Biochemist: The target is a transposase from Microbacteriaceae, possibly just one domain of it.

Target sequence: MRTDERTGEVLDDLGGPDLVDPERVTAWCEYVARRVAPDEPPAPGLIKTPDSIIYDLEMLGHLAAQNVRIVREADRTRRTAKRTLARARALALREAKGRDVESRKAETELATLNATETVDNAEVAYQYARDLAALVRDRTSAVQTQSKQVELTYQLSGAARA

Starting minibinder: MSKSKKEEKLEFAKRRAKALRGEDEVAQKFYLHQMGLISEVERLALAFLLAGREDVADRLADLIEVILFDPKLTQEEAEKLVEEIASR

Co-folded model of the target and the binder:
Amino acid sequence: MRTDERTGEVLDDLGGPDLVDPERVTAWCEYVARRVAPDEPPAPGLIKTPDSIIYDLEMLGHLAAQNVRIVREADRTRRTAKRTLARARALALREAKGRDVESRKAETELATLNATETVDNAEVAYQYARDLAALVRDRTSAVQTQSKQVELTYQLSGAARA
Amino acid sequence: MSKSKKEEKLEFAKRRAKALRGEDEVAQKFYLHQMGLISEVERLALAFLLAGREDVADRLADLIEVILFDPKLTQEEAEKLVEEIASR
């Protein structure tokens, strides 16, 4: 699935059922995270303006919609990874040649390491996607508070000129 | 998106900009309330998603974009749509 860099929209261009790509889900999450909490602090002395608040709130609203879609896809990816692992384990157990139960379990675990790693990565991506919803809401609240302070600044400036 | 739809979105963006510059206090309060509603709709959409109702969650996610970019949507209409989608 491809993300539109300008809007952050997730483009569903991946085909086929059973495609499992937790790394792509993680990449979507990181796209959202960088927009919500940039790595660099704001420039010292930067004054919020109505235009900068508009950009922030519109971007955050779009990220909120994208985050719901990312959680949906992370959940689908997680469930598909679990089914794939279960299938791989059943096949590996049937092909195991160890003489006792513990030897066959060890063979099965070794044969399914990649599928297990995919499940682990899908679980991490799923938790990340869910945690981003709180970040988006927290940032939105902060920008709404900044908007109120900008409003008070204009009201005080207007009163001073009257 | 048609030309008329693009023109409506541009006029909505201009109205938002004027409101946040303090040129229309009533519109400013309305716009900021809509952004608060978006946050609540996201929470609701995630709750439905986690309860296994992907259909409701998807429609609520679509509604977020409608609230954000549709210049014809009033506060009362947006709240009614949330209730209608959530009650399915």

Structural biologist: Every structure here is computed, and each effect on binding is judged from a predicted interface rather than measured.

Biochemist: What happens to the binder with valine in place of Tyr31 and tryptophan in place of Arg43?

Structural biologist: Both sit on helix 2, with no known partners because the starting binder cannot be placed reliably. Predicted binding is about the same, so the start remains the running best. Trp43 lies against the target's Arg137, while Val31 finds no lasting contact.

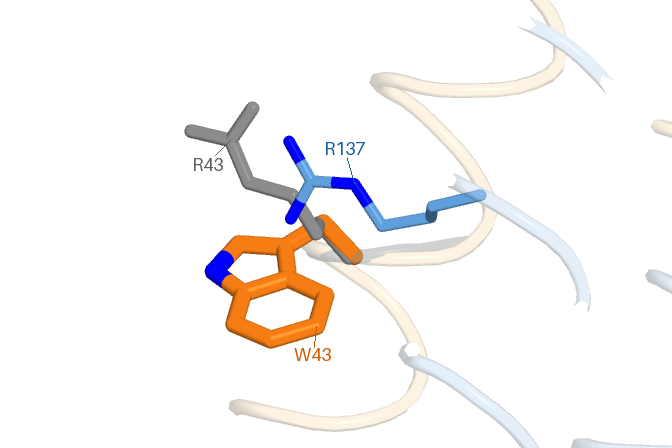
Tryptophan in place of Arg43 beside the target's Arg137, with the old side chain gray, the new one orange and target residues blue. These views use one predicted model apiece and draw its polar contacts as dashes; the text goes by what most predictions agree on, which may be fewer bonds.

Biochemist: How about leucine in place of Arg16 and aspartate in place of Glu54?

Structural biologist: These are on helices 1 and 3, again without established contacts. The design ranks lower and is dropped. Its placement is still uncertain, so the contacts offer no explanation.

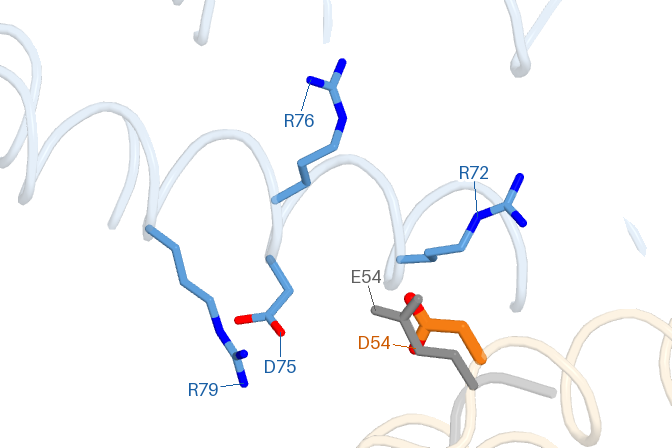
Aspartate in place of Glu54, with the target's Arg72, Asp75, Arg76 and Arg79.

Biochemist: And leucine in place of Ile38 with alanine in place of Glu65?

Structural biologist: Neither original residue, on helices 2 and 3 respectively, has a dependable partner. Computed binding goes down, and the start stays. With no trustworthy arrangement before or after, the cause is unclear.

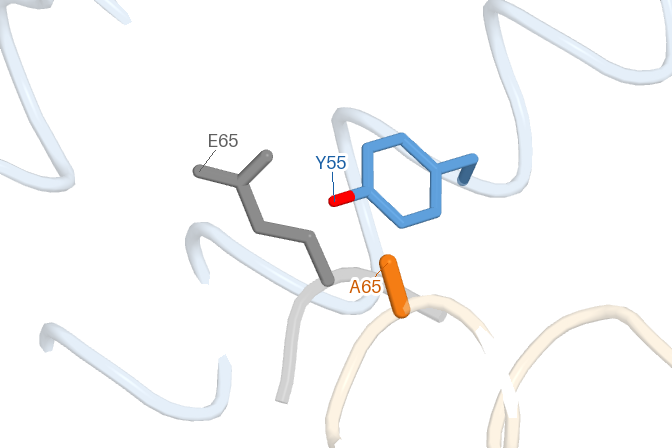
Alanine in place of Glu65, overlaid near the target's Tyr55.

Biochemist: What about serine in place of Gly36 and tyrosine in place of Phe69?

Structural biologist: Gly36 on helix 2 and Phe69 on helix 3 likewise lack defined contacts. The modelled interface improves, making this the running best. Ser36 hydrogen bonds to the target's Gln144, and Tyr69 grazes its His62. Serine's hydroxyl may help fix the binder's position, though the changes share the credit.

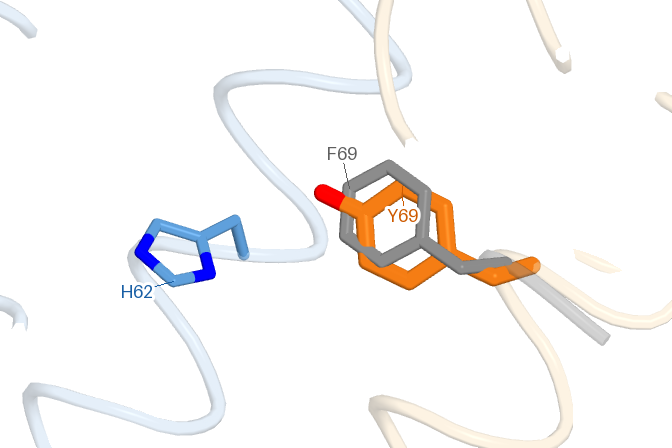
Tyrosine in place of Phe69, beside the target's His62.

Biochemist: Suppose we put isoleucine in place of Leu20 and asparagine in place of Glu42.

Structural biologist: Leu20, on helix 1, makes no lasting contact, and Glu42, on helix 2, rests on the target's Ala64. This is a better predicted binder, and both changes carry forward. Ile20 nestles against the target's Pro50, Ile53 and Ile54. Asn42 hydrogen bonds to the target's Ala64 backbone, Asn67 and Arg137. An amide can both donate and accept hydrogen bonds, which plausibly suits that site, but the hydrophobic packing could matter as much.

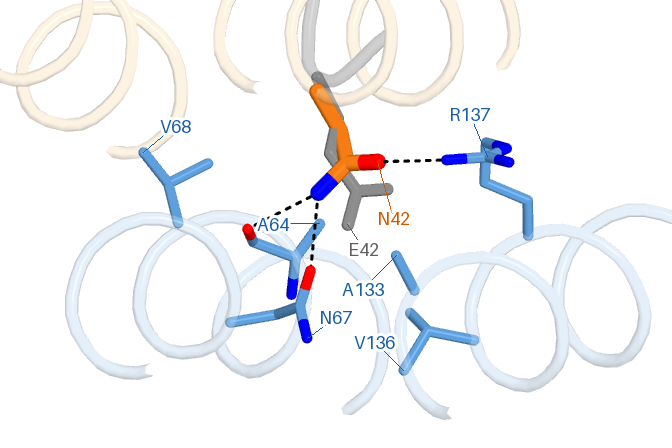
Asparagine in place of Glu42, among the target's Ala64, Asn67 and Arg137.

Biochemist: What comes of leucine in place of Ile20 and threonine in place of Ile64?

Structural biologist: Ile20 covers that hydrophobic patch, and the binder's Ile64, on helix 3, touches the target's Ala64 and Ala65. Computed binding goes down sharply, so both isoleucines stay. The binder no longer docks convincingly, perhaps because nonpolar packing suffers in two places at once.

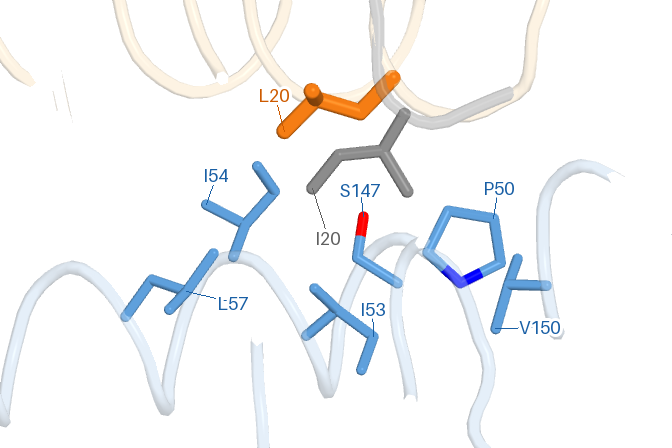
Leucine in place of Ile20, overlaid by the target's Pro50, Ile53 and Ile54.

Biochemist: And glutamate in place of Asn42 with phenylalanine in place of Tyr69?

Structural biologist: Asn42 holds its hydrogen bond network, while Tyr69 brushes the target's Glu58 and His62. The design ranks far lower and is set aside. No reliable placement survives. Glutamate cannot donate a hydrogen bond to a backbone carbonyl, a possible cause, although the missing tyrosine hydroxyl may contribute.

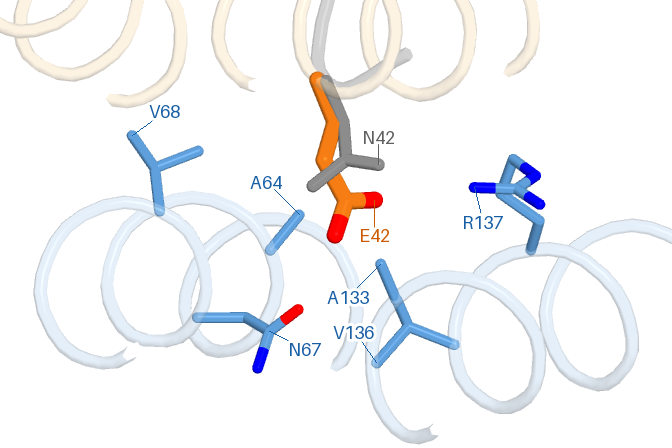
Glutamate in place of Asn42, near the target's Ala64, Asn67 and Arg137.

Biochemist: How does the binder fare with aspartate in place of Glu54 and leucine in place of Ala57?

Structural biologist: Glu54 lies on the target's Arg72 and forms salt bridges with Arg76 and Arg79, despite nearby Asp75. Ala57, also on helix 3, just reaches the target's Val68. The pair is predicted to diminish binding greatly and is dropped. The docking becomes uncertain: aspartate may be too short for the arginines, or leucine too bulky.

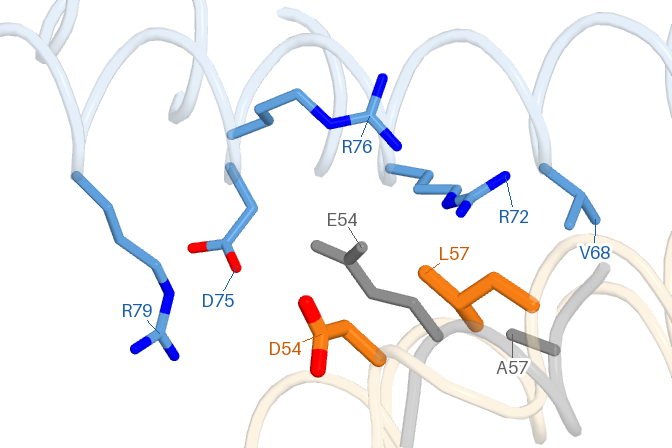
Aspartate in place of Glu54 and leucine in place of Ala57, with the target's Val68, Arg72, Arg76 and Arg79.

Biochemist: What about glutamine in place of Ser39 and serine in place of Leu68?

Structural biologist: Ser39, on helix 2, sits against the target's Arg137. Leu68, on helix 3, covers the target's Glu58, Gly61 and His62. The modelled interface deteriorates badly, and neither change is kept. The binder has no clear position. Glycine leaves a hollow on a helix surface that leucine can fill and serine probably cannot, and glutamine might add crowding.

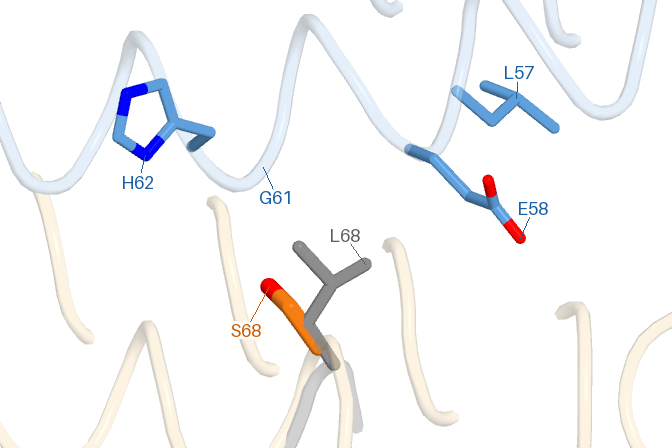
Serine in place of Leu68, facing the target's Glu58, Gly61 and His62.

Biochemist: And lysine in place of Leu49 with phenylalanine in place of Glu54?

Structural biologist: Leu49, on helix 2, leans on the target's Val71 and Arg72, and Glu54 pairs with Arg76 and Arg79. This is a much poorer predicted binder, so the running best holds. No dependable complex forms. Adding positive charge and removing negative charge both seem ill suited to this arginine-rich stretch.

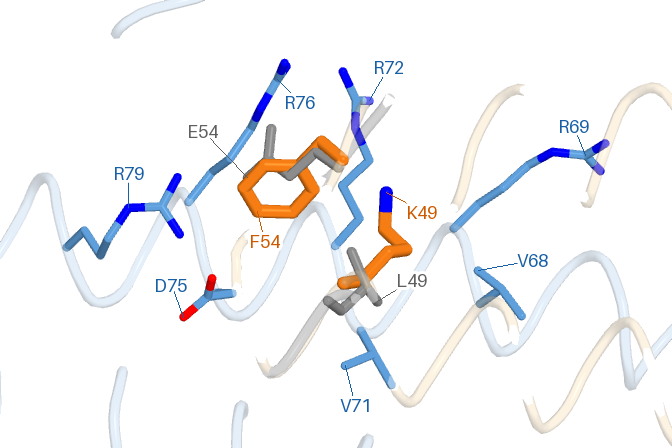
Phenylalanine in place of Glu54 and lysine in place of Leu49, overlaid by the target's Val71, Arg72, Arg76 and Arg79.

Biochemist: What does valine in place of Ile20 do, together with glutamate in place of Ala61?

Structural biologist: Ile20 meets the target's Pro50, Ile53 and Ile54, and Ala61, on helix 3, sits on the target's Val68. Computed binding goes down steeply, and both originals stay. The placement turns unreliable. Valine may underfill its patch, or glutamate may force a charge against a nonpolar surface.

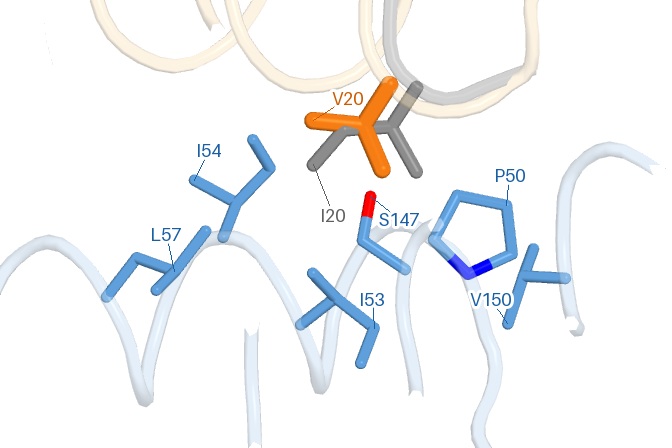
Valine in place of Ile20, overlaid by the target's Pro50, Ile53 and Ile54.

Biochemist: How about isoleucine in place of Leu49 and phenylalanine in place of Leu68?

Structural biologist: Leu49 contacts the target's Val71 and Arg72, and Leu68 fills the space over its Gly61. The design ranks much lower and is discarded. Without a credible docking the cause is uncertain, but a rigid aromatic ring may not fit where Leu68 does.

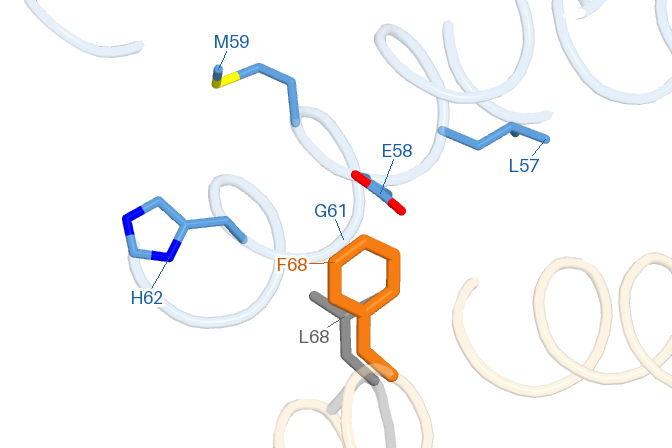
Phenylalanine in place of Leu68, near the target's Glu58, Gly61 and His62.

Biochemist: And tyrosine in place of Leu49 with glutamine in place of Glu65?

Structural biologist: Leu49 has the same partners. Glu65 hydrogen bonds to the target's His62, touches Ala65 and forms a salt bridge with Arg69. The modelled interface deteriorates severely, leaving the running best unchanged. The binder loses its defined position, possibly through tyrosine's bulk, though the lost charge is also a candidate.

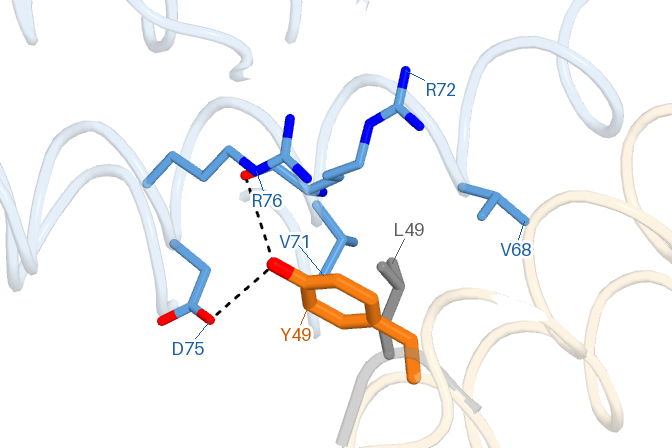
Tyrosine in place of Leu49, beside the target's Val68, Val71 and Arg72.

Biochemist: What happens with isoleucine in place of Leu49 and glycine in place of Leu50?

Structural biologist: Leu49 rests on the target's Val71 and Arg72, and neighboring Leu50 on its Arg130. Together they are predicted to boost binding, giving a new running best. Ile49 keeps leucine's partners and adds the target's Val68 and Asp75, while Gly50 only skims its Tyr126 and Arg130. The binder's Leu46 gains a backbone hydrogen bond to Arg130, and its Ala61 reaches the target's Arg69. Removing a side chain may let helix 2 settle closer. Since isoleucine is accepted here, Phe68 looks the likelier culprit earlier.

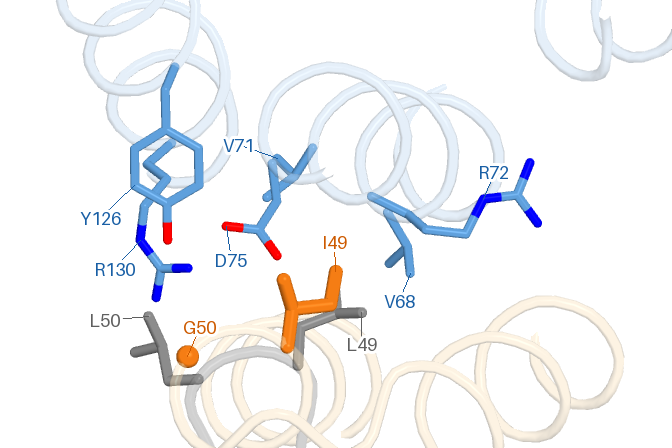
Isoleucine in place of Leu49 and glycine in place of Leu50, with the target's Val68, Val71, Arg72 and Arg130.

Biochemist: What about glutamine in place of Asn42 and aspartate in place of Glu65?

Structural biologist: Asn42 bonds to the target's Ala64 backbone, Asn67 and Arg137, and Glu65 engages its His62, Ala65 and Arg69. Predicted binding hardly moves, so neither is adopted. Gln42 retains the Asn67 bond and packs against the target's Ala64 and Ala133. Asp65 keeps only the salt bridge, and the binder's Tyr31 now touches the target's Leu57. New packing may offset the lost hydrogen bonds.

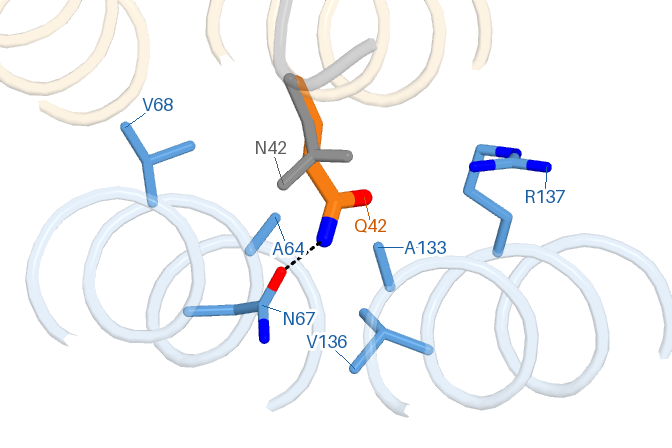
Glutamine in place of Asn42, among the target's Ala64, Asn67, Ala133 and Arg137.

Biochemist: And lysine in place of Arg43 with lysine in place of Glu65?

Structural biologist: Arg43 lies against the target's Arg137 despite their like charges, and Glu65 pairs with its Arg69. The design ranks about level, and the running best stays. Lys43 still touches Arg137, while Lys65 keeps only the target's Ala65. Elsewhere, the binder's Tyr31 and Leu32 gain packing on the target's Leu57 and Gln144, and its Ile64 leaves the target's Ala64. The salt bridge from position 65 seems dispensable, which casts suspicion on Tyr49 in the earlier pairing.

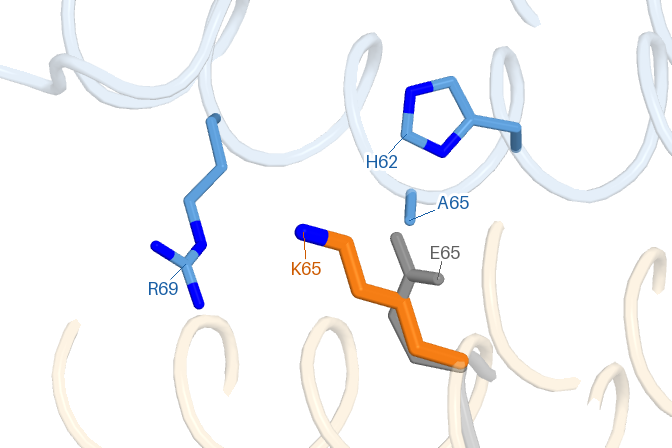
Lysine in place of Glu65, with the target's His62, Ala65 and Arg69.

Biochemist: How about glutamine in place of Tyr31 and alanine in place of Val66?

Structural biologist: Neither Tyr31 nor Val66, on helix 3, touches the target consistently. Computed binding goes up, and both changes are kept. Gln31 just grazes the target's Ile54, and Ala66 stays clear. The binder's Ile64 loses the target's Ala64, and its Glu65 loses the His62 hydrogen bond. These contacts do not explain the gain.

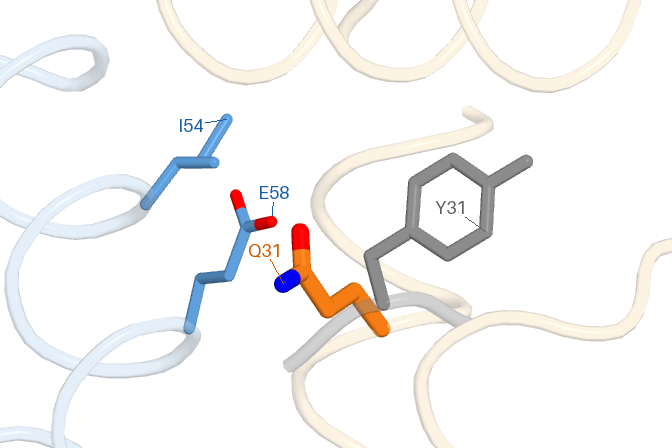
Glutamine in place of Tyr31, overlaid near the target's Ile54 and Glu58.

Biochemist: Which design is best overall?

Structural biologist: That one, which ranks far above the start and has a confidently predicted interface. It carries Ile20, Gln31, Ser36, Asn42, Ile49, Gly50, Ala66 and Tyr69.

Final sequence: MSKSKKEEKLEFAKRRAKAIRGEDEVAQKFQLHQMSLISEVNRLALAFIGAGREDVADRLADLIEAILYDPKLTQEEAEKLVEEIASR

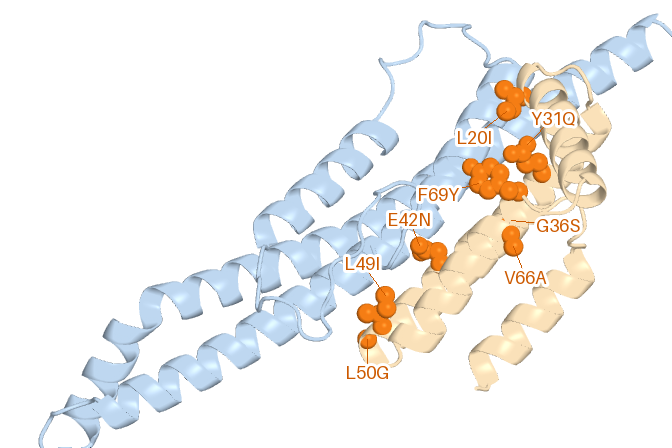
The final complex, with the target pale blue, the binder pale orange and side chains that differ from the start as orange spheres.

Biochemist: So what does this target want from a binder?

Structural biologist: The predictions favor closely fitted aliphatic side chains: Ile20 on the target's Ile54, Leu46 and Ile49 around its Val68 and Val71, and Leu68 over its Gly61. The binder's Met35 adds packing on the target's Leu57 and Thr140. Small residues seem to suit binder positions 50, 57 and 61.

Among polar contacts, they favor serine at 36 for the target's Gln144 and an amide at 42 for its Asn67. The binder's Glu54, Asp58 and Asp62 face the target's arginines, and its Arg16 pairs with the target's Glu58. Positions 43 and 65 look tolerant.

Because every change comes paired, the cautions are inferences. The predictions discourage aromatics at 49 or 68, lysine at 49, glutamate at 42 or 61, polar residues at 64 or 68, and replacing Ile20 or Glu54, even with close relatives.